# Side-chain swaps in a nanobody against a Sporocytophaga kinase

The target is a kinase from Sporocytophaga, possibly one domain of it: MVIIVSGLPGSGKSFFAEKLSKLIKAKYLSSDIIRKELISNPTYSKEEKEAVYEEMKIRLNSLLSEKTDVILDATFFKDELRKSFCKECAQHKTNCKIIIISASEEDIKHRVSSQRAFSDADYSVYLKMKEQFELPETEFLELDSSKTDINLMLFKAVEYIK

The starting nanobody, numbered sequentially like the target: QVQLVESGGGLVQAGGSLRLSCAASGFSSSFAFMHWYRQAPGKEREWVAAISLSGSNTHYADSVKGRFTISRDNAKNTVYLQMNSLKPEDTAVYYCNVEERRRNGRSIDYWGQGTQVTVSA

The two are predicted to dock like this:
Amino acid sequence: MVIIVSGLPGSGKSFFAEKLSKLIKAKYLSSDIIRKELISNPTYSKEEKEAVYEEMKIRLNSLLSEKTDVILDATFFKDELRKSFCKECAQHKTNCKIIIISASEEDIKHRVSSQRAFSDADYSVYLKMKEQFELPETEFLELDSSKTDINLMLFKAVEYIK
Amino acid sequence: QVQLVESGGGLVQAGGSLRLSCAASGFSSSFAFMHWYRQAPGKEREWVAAISLSGSNTHYADSVKGRFTISRDNAKNTVYLQMNSLKPEDTAVYYCNVEERRRNGRSIDYWGQGTQVTVSA
Repeated sequence: MVIIVSGLPGSGKSFFAEKLSKLIKAKYLSSDIIRKELISNPTYSKEEKEAVYEEMKIRLNSLLSEKTDVILDATFFKDELRKSFCKECAQHKTNCKIIIISASEEDIKHRVSSQRAFSDADYSVYLKMKEQFELPETEFLELDSSKTDINLMLFKAVEYIK
Repeated sequence: QVQLVESGGGLVQAGGSLRLSCAASGFSSSFAFMHWYRQAPGKEREWVAAISLSGSNTHYADSVKGRFTISRDNAKNTVYLQMNSLKPEDTAVYYCNVEERRRNGRSIDYWGQGTQVTVSA
């Protein structure tokens, strides 16, 4: 089974994805980790984002041949991108599930304000990213990290993926 | 259409027990959770326990593990919270909640009116 864990920066997505991967003994692929391995000076350009997702897809295909459970941790802004990963899963007769992690604007502000230099420009980038985020056309589970503790989120996720 | 009717609240001495009930009707989801939440005066509402629709899986907040038990009676469509070894800090309004998952993947929460539990020292 492959589980796409999608969400905006500051949502608690990676914390949840790592916890879930340990709980169900799944392999963990993170776009942030892949970016650091491939790119010394990230620009976050369109071409760079595409290269990171292409590398993630290559690694996923290798793991799918092993019949192992995989968690994909990235923002996954576009539904067509999520669909392309689920298509790879279908070609290996593997189920693909989507979990979206959200949080309140207040919690996101608190979480990102722990950075050294939070500014109005950083908040405007967040608002632009939020406007660009597409919800899946297919079945998904949404978990609100502002309303739900991590252990309840994991309980709901395990029930969803069964 | 979903209706939740809570009962079983009251005043009890520390160390005592209460059993809360929540009669639920009107939901038809193939995937739903039933929960108990509580809200003490001046505090945020906190999650207490969850049970899956199948009735076989339960989960508890750390503060109530070993003292509280959530269960369901499928024939009566009723969820229970057995509360043992009650402490003054368990004093709160207890709410029944049904989390129903819709086609678009979003969940809808339905809430009861709440039942008061007061634990005296």

All structures and binding effects here are computed predictions, with no experiments behind them.

## 1. What if phenylalanine 31 goes to tryptophan and asparagine 57 to histidine?

The binder's Phe31, in CDR1, rests against target Glu159 and Tyr160. Its Asn57, in CDR2, contacts target Phe155 and hydrogen-bonds to Glu159.

Result: Predicted binding is reduced, and the starting design remains the parent. The candidate cannot be placed reliably. Either larger side chain might crowd target Glu159.

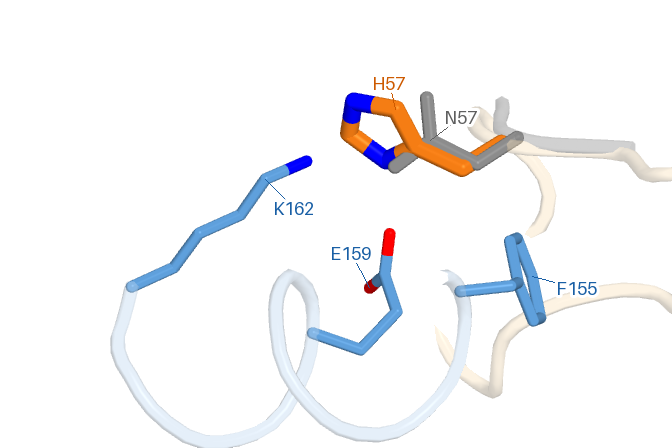
Asparagine 57 to histidine with target Phe155, Glu159 and Lys162; the old side chain is gray, the new one orange and the target blue. The close-ups each come from a single predicted structure, whose polar contacts are dashed; the text follows the consensus of the predictions, so the two can differ.

## 2. How does asparagine 57 to tyrosine fare?

This swap alone replaces the amide lying against target Phe155 and Glu159.

Result: Computed binding goes down, again without a dependable pose. Both rings tried here may fit less well than the compact, hydrogen-bonding asparagine.

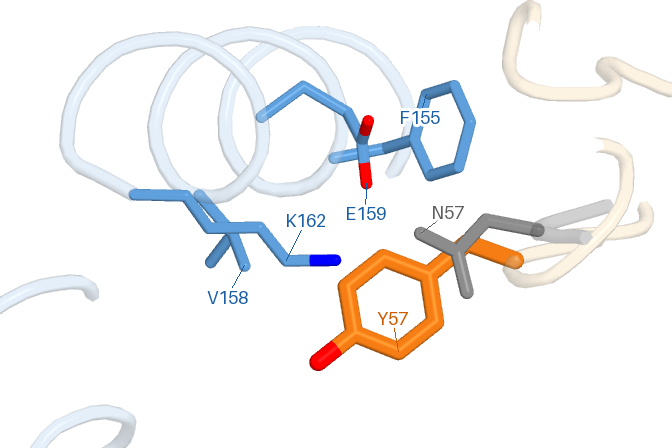
Asparagine 57 to tyrosine with target Phe155, Val158, Glu159 and Lys162.

## 3. What does glycine 105 to valine do?

Gly105, in CDR3, grazes target Phe140, Leu141 and Glu142.

Result: Predicted binding is essentially unchanged, and the parent stays. Valine only brushes target Phe140. Binder Ala50, His59 and Arg106 each lose a contact, at no evident net cost.

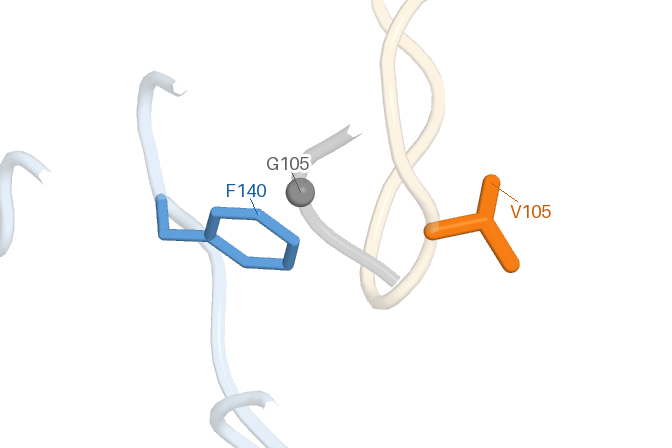
Glycine 105 to valine with target Phe140, the old binder laid onto the new pose.

## 4. What follows from serine 52 to tyrosine?

Ser52, in CDR2, sits against target Glu159.

Result: Computed binding drops sharply, and no trustworthy pose emerges. A ring probably cannot fit where the small serine meets the target helix.

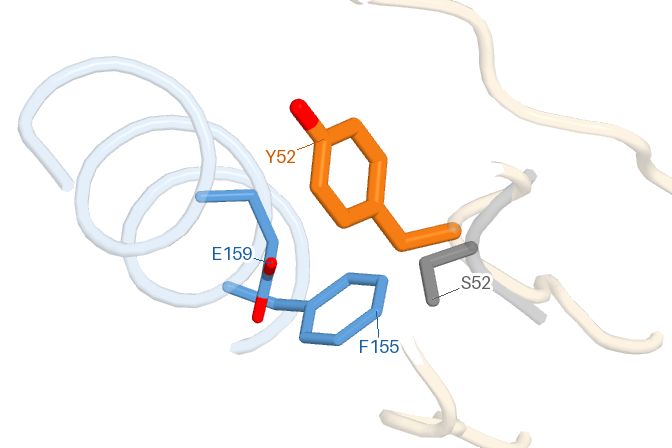
Serine 52 to tyrosine with target Phe155 and Glu159.

## 5. What about threonine 58 to methionine with arginine 106 to asparagine?

Thr58, in CDR2, skims target Phe155. Arg106, in CDR3, contacts target Leu135 and forms a salt bridge with Glu142.

Result: Predicted binding is greatly reduced, and the pose is uncertain. Short, neutral asparagine cannot make that salt bridge, a plausible cause, though methionine may contribute.

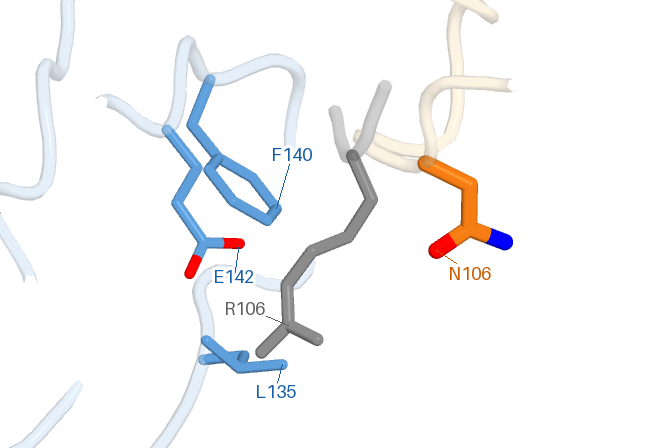
Arginine 106 to asparagine with target Leu135, Phe140 and Glu142.

## 6. What if arginine 101 goes to glutamine and asparagine 104 to arginine?

In CDR3, Arg101 contacts target Tyr160, forms a salt bridge with Glu139 and hydrogen-bonds to the Phe140 backbone. Asn104 just reaches target Phe140.

Result: Predicted binding is greatly improved, and this candidate becomes the parent. Gln101 only grazes target Phe140 and Leu141, and Arg104 grazes Glu137. Binder Arg103 gains a backbone-to-backbone hydrogen bond with target Glu139, while binder His59 loses its bond to the target Asn151 backbone. CDR3 may settle better along this acidic loop, but neither swap can be credited alone.

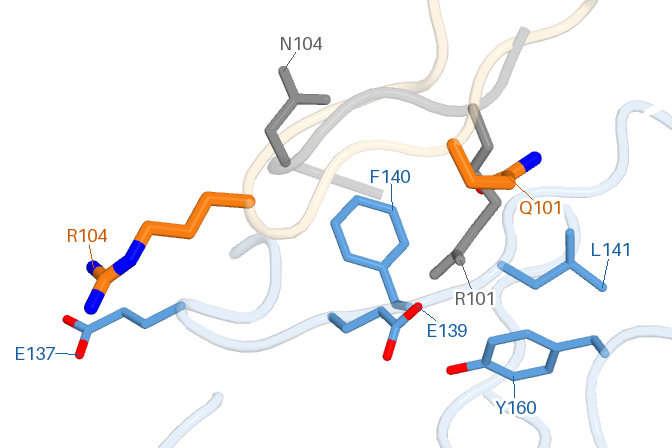
Arginine 101 to glutamine and asparagine 104 to arginine with target Glu137, Glu139, Phe140, Leu141 and Tyr160.

## 7. How do phenylalanine 31 to valine and arginine 103 to valine fare?

Phe31 lies against target Glu159 and Tyr160, while Arg103 holds target Glu139 through its backbone.

Result: Computed binding goes down. Val103 keeps the backbone bond, but Val31 only brushes target Glu139 and Tyr160, so losing the ring's packing is the likelier cause.

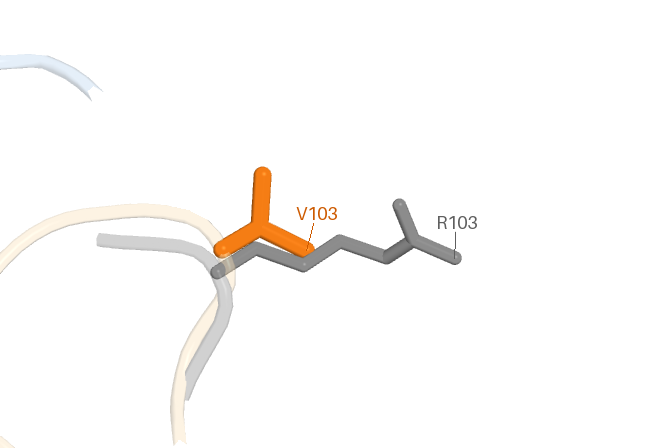
Arginine 103 to valine, with no target residue close enough to draw.

## 8. What about phenylalanine 31 to threonine with arginine 103 to proline?

The same ring against target Glu159 and Tyr160 is replaced, along with the residue bonded to Glu139.

Result: Predicted binding is reduced. Pro103 retains the backbone bond and binder Ser52 gains a hydrogen bond to target Glu159. Thr31, however, makes no lasting contact, probably because it is too short.

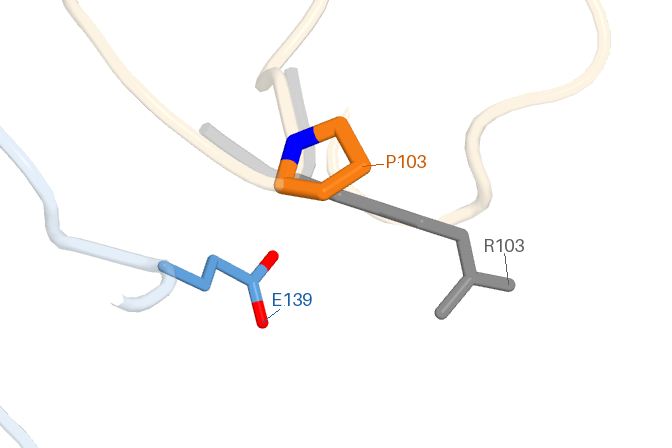
Arginine 103 to proline with target Glu139.

## 9. What if phenylalanine 33 goes to glutamate and glycine 105 to tyrosine?

Phe33, in CDR1, nestles against target Phe155, Lys156 and Glu159. Gly105 lightly touches target Phe140.

Result: Computed binding falls steeply, with no reliable pose. Replacing a ring with a negative charge beside target Glu159 is probably costly, though tyrosine's bulk may also matter.

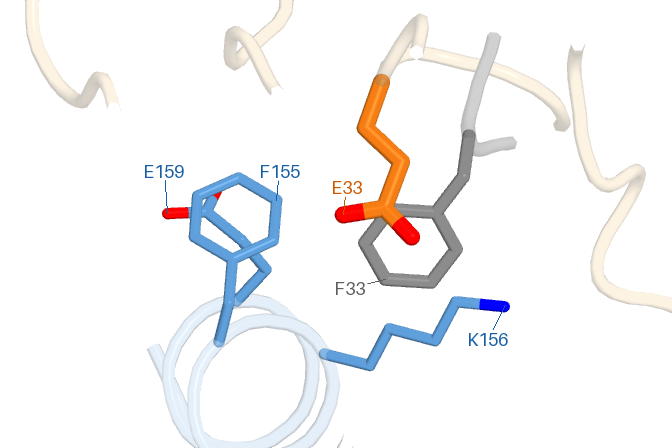
Phenylalanine 33 to glutamate with target Phe155, Lys156 and Glu159.

## 10. What does arginine 103 to proline do alone?

Arg103 meets target Glu139 backbone to backbone.

Result: Predicted binding is about unchanged, and the parent stays. The bond survives, presumably through the carbonyl, since proline has no backbone NH. This points to threonine 31 as the cause of the loss in candidate 8.

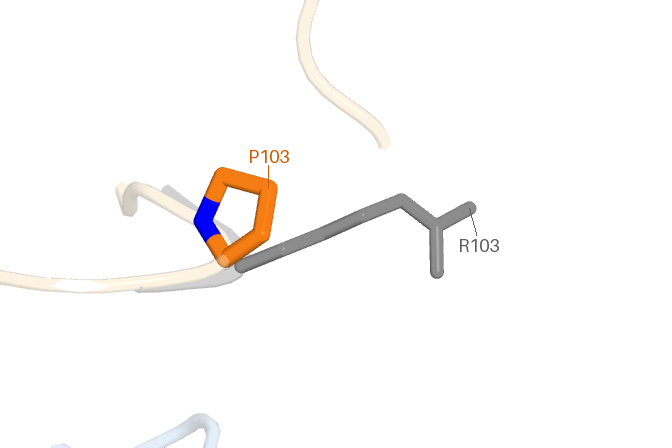
Arginine 103 to proline, with no target residue near enough to show.

## 11. What follows from phenylalanine 31 to isoleucine with arginine 104 to asparagine?

Phe31 contacts target Glu159 and Tyr160, and Arg104 skims Glu137.

Result: Predicted binding is greatly reduced. Ile31 has no stable contact, and Asn104 grazes target Thr138 and Phe140. Binder Arg106 gains contact with target Phe140, but binder Arg103 loses its backbone bond. Weaker CDR1 packing and a shifted CDR3 may both contribute.

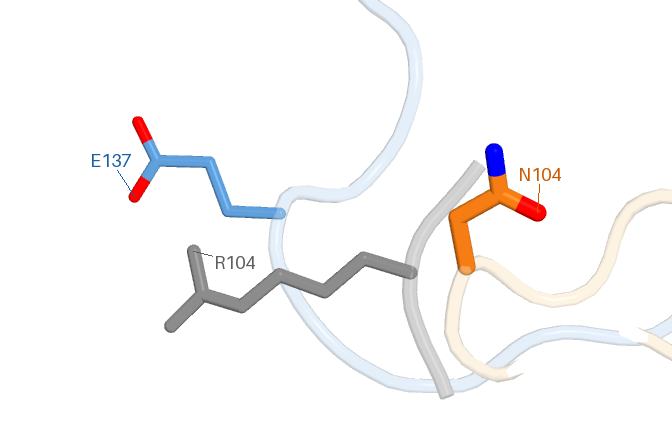
Arginine 104 to asparagine with target Glu137.

## 12. How does phenylalanine 31 to isoleucine fare with threonine 58 to methionine?

Phe31 rests on target Glu159 and Tyr160, and Thr58 brushes Phe155.

Result: Computed binding goes down. Ile31 contacts only target Tyr160, while Met58 stays marginal, suggesting isoleucine only partly replaces the ring. The steeper fall in candidate 11 hints that Arg104 matters, without proving it.

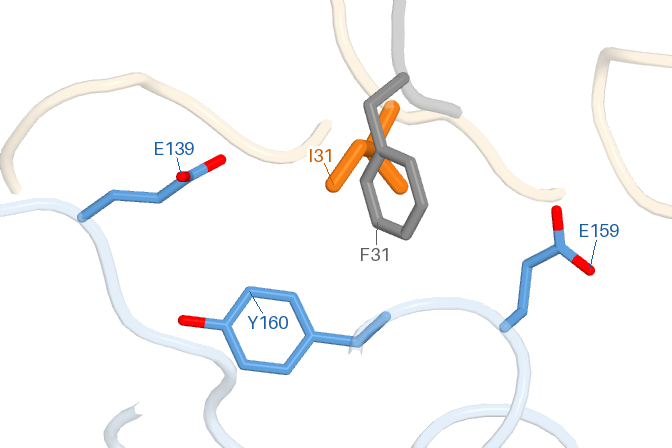
Phenylalanine 31 to isoleucine with target Glu139, Glu159 and Tyr160.

## 13. What does glycine 55 to serine do?

Gly55, in CDR2, has no consistent contact with the target.

Result: Predicted binding is improved, making this the new parent. Ser55 hydrogen-bonds to target Glu159, as binder Ser52 now does, while binder Ala50 loses contact with target Phe155. The small hydroxyl likely helps by giving the carboxylate another donor without crowding it.

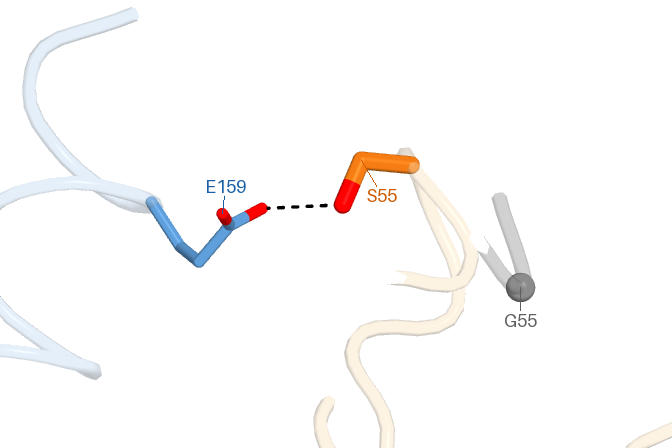
Glycine 55 to serine with target Glu159, the old binder laid onto the new pose.

## 14. What if serine 52 goes to alanine and glutamine 101 to histidine?

Ser52 contacts and hydrogen-bonds to target Glu159. In this parent, Gln101 lies against target Glu139 and bonds to the Phe140 backbone.

Result: Computed binding goes up, and both swaps are carried forward. Ala52 still contacts target Glu159, His101 merely brushes Leu141, and binder Glu99 gains packing against target Lys156. With two hydrogen bonds gone, the contacts do not readily explain the gain, and neither swap is isolated.

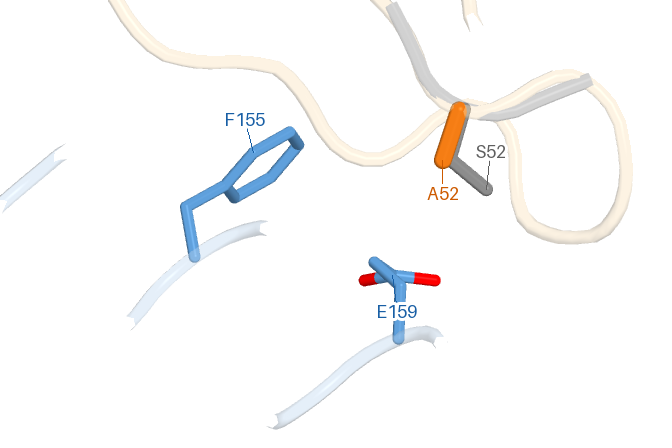
Serine 52 to alanine with target Phe155 and Glu159.

## 15. What about serine 54 to glutamate with threonine 58 to aspartate?

In CDR2, Ser54 grazes target Glu159 and Thr58 grazes Phe155.

Result: Predicted binding is effectively unchanged, so the parent stays. Glu54 makes no persistent contact and Asp58 still skims target Phe155. Both charges probably sit too far out to matter.

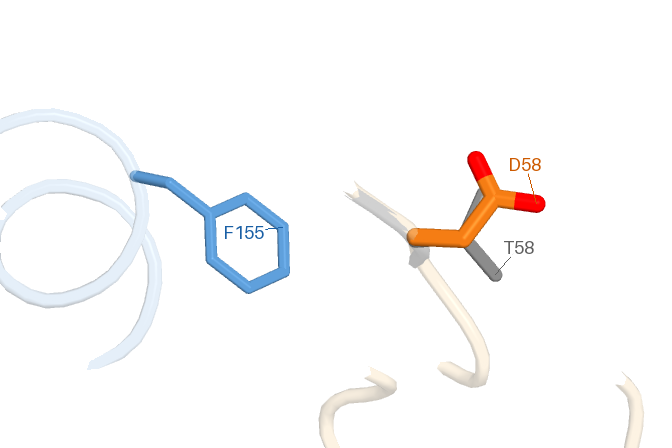
Threonine 58 to aspartate with target Phe155.

## Which design comes out best?

Candidate 14 does, with a confidently modelled interface and predicted binding greatly improved over the start. It carries Ala52, Ser55, His101 and Arg104.

Its sequence is: QVQLVESGGGLVQAGGSLRLSCAASGFSSSFAFMHWYRQAPGKEREWVAAIALSSSNTHYADSVKGRFTISRDNAKNTVYLQMNSLKPEDTAVYYCNVEEHRRRGRSIDYWGQGTQVTVSA

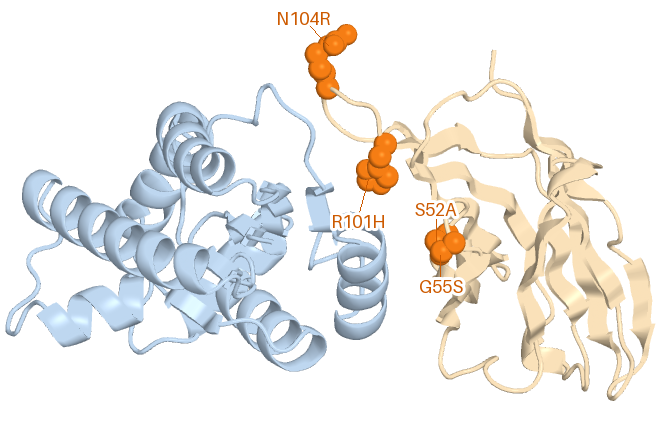
The whole final complex, target pale blue and binder pale orange, with side chains that differ from the start as orange spheres.

## What does this target want from a binder?

Along the target helix, the predictions favor phenylalanine at binder positions 31 and 33, covering target Phe155, Lys156, Glu159 and Tyr160. Around target Glu159 they favor a small residue at binder position 52 and compact hydrogen-bond donors, Ser55 and Asn57. Binder Trp47 and His59 contact target Leu152, and binder Glu99 pairs with target Lys156, though none of these three was varied.

In CDR3, they favor the backbone bond from position 103 to target Glu139, which survives different side chains, and Arg106 paired with target Glu142. Arg104 appears worth keeping, while Arg101's salt bridge is dispensable.

The predictions argue against rings at binder positions 52 and 57 and, less firmly because the swaps were paired, against replacing Phe31, putting an acid at 33 or removing the charge at 106.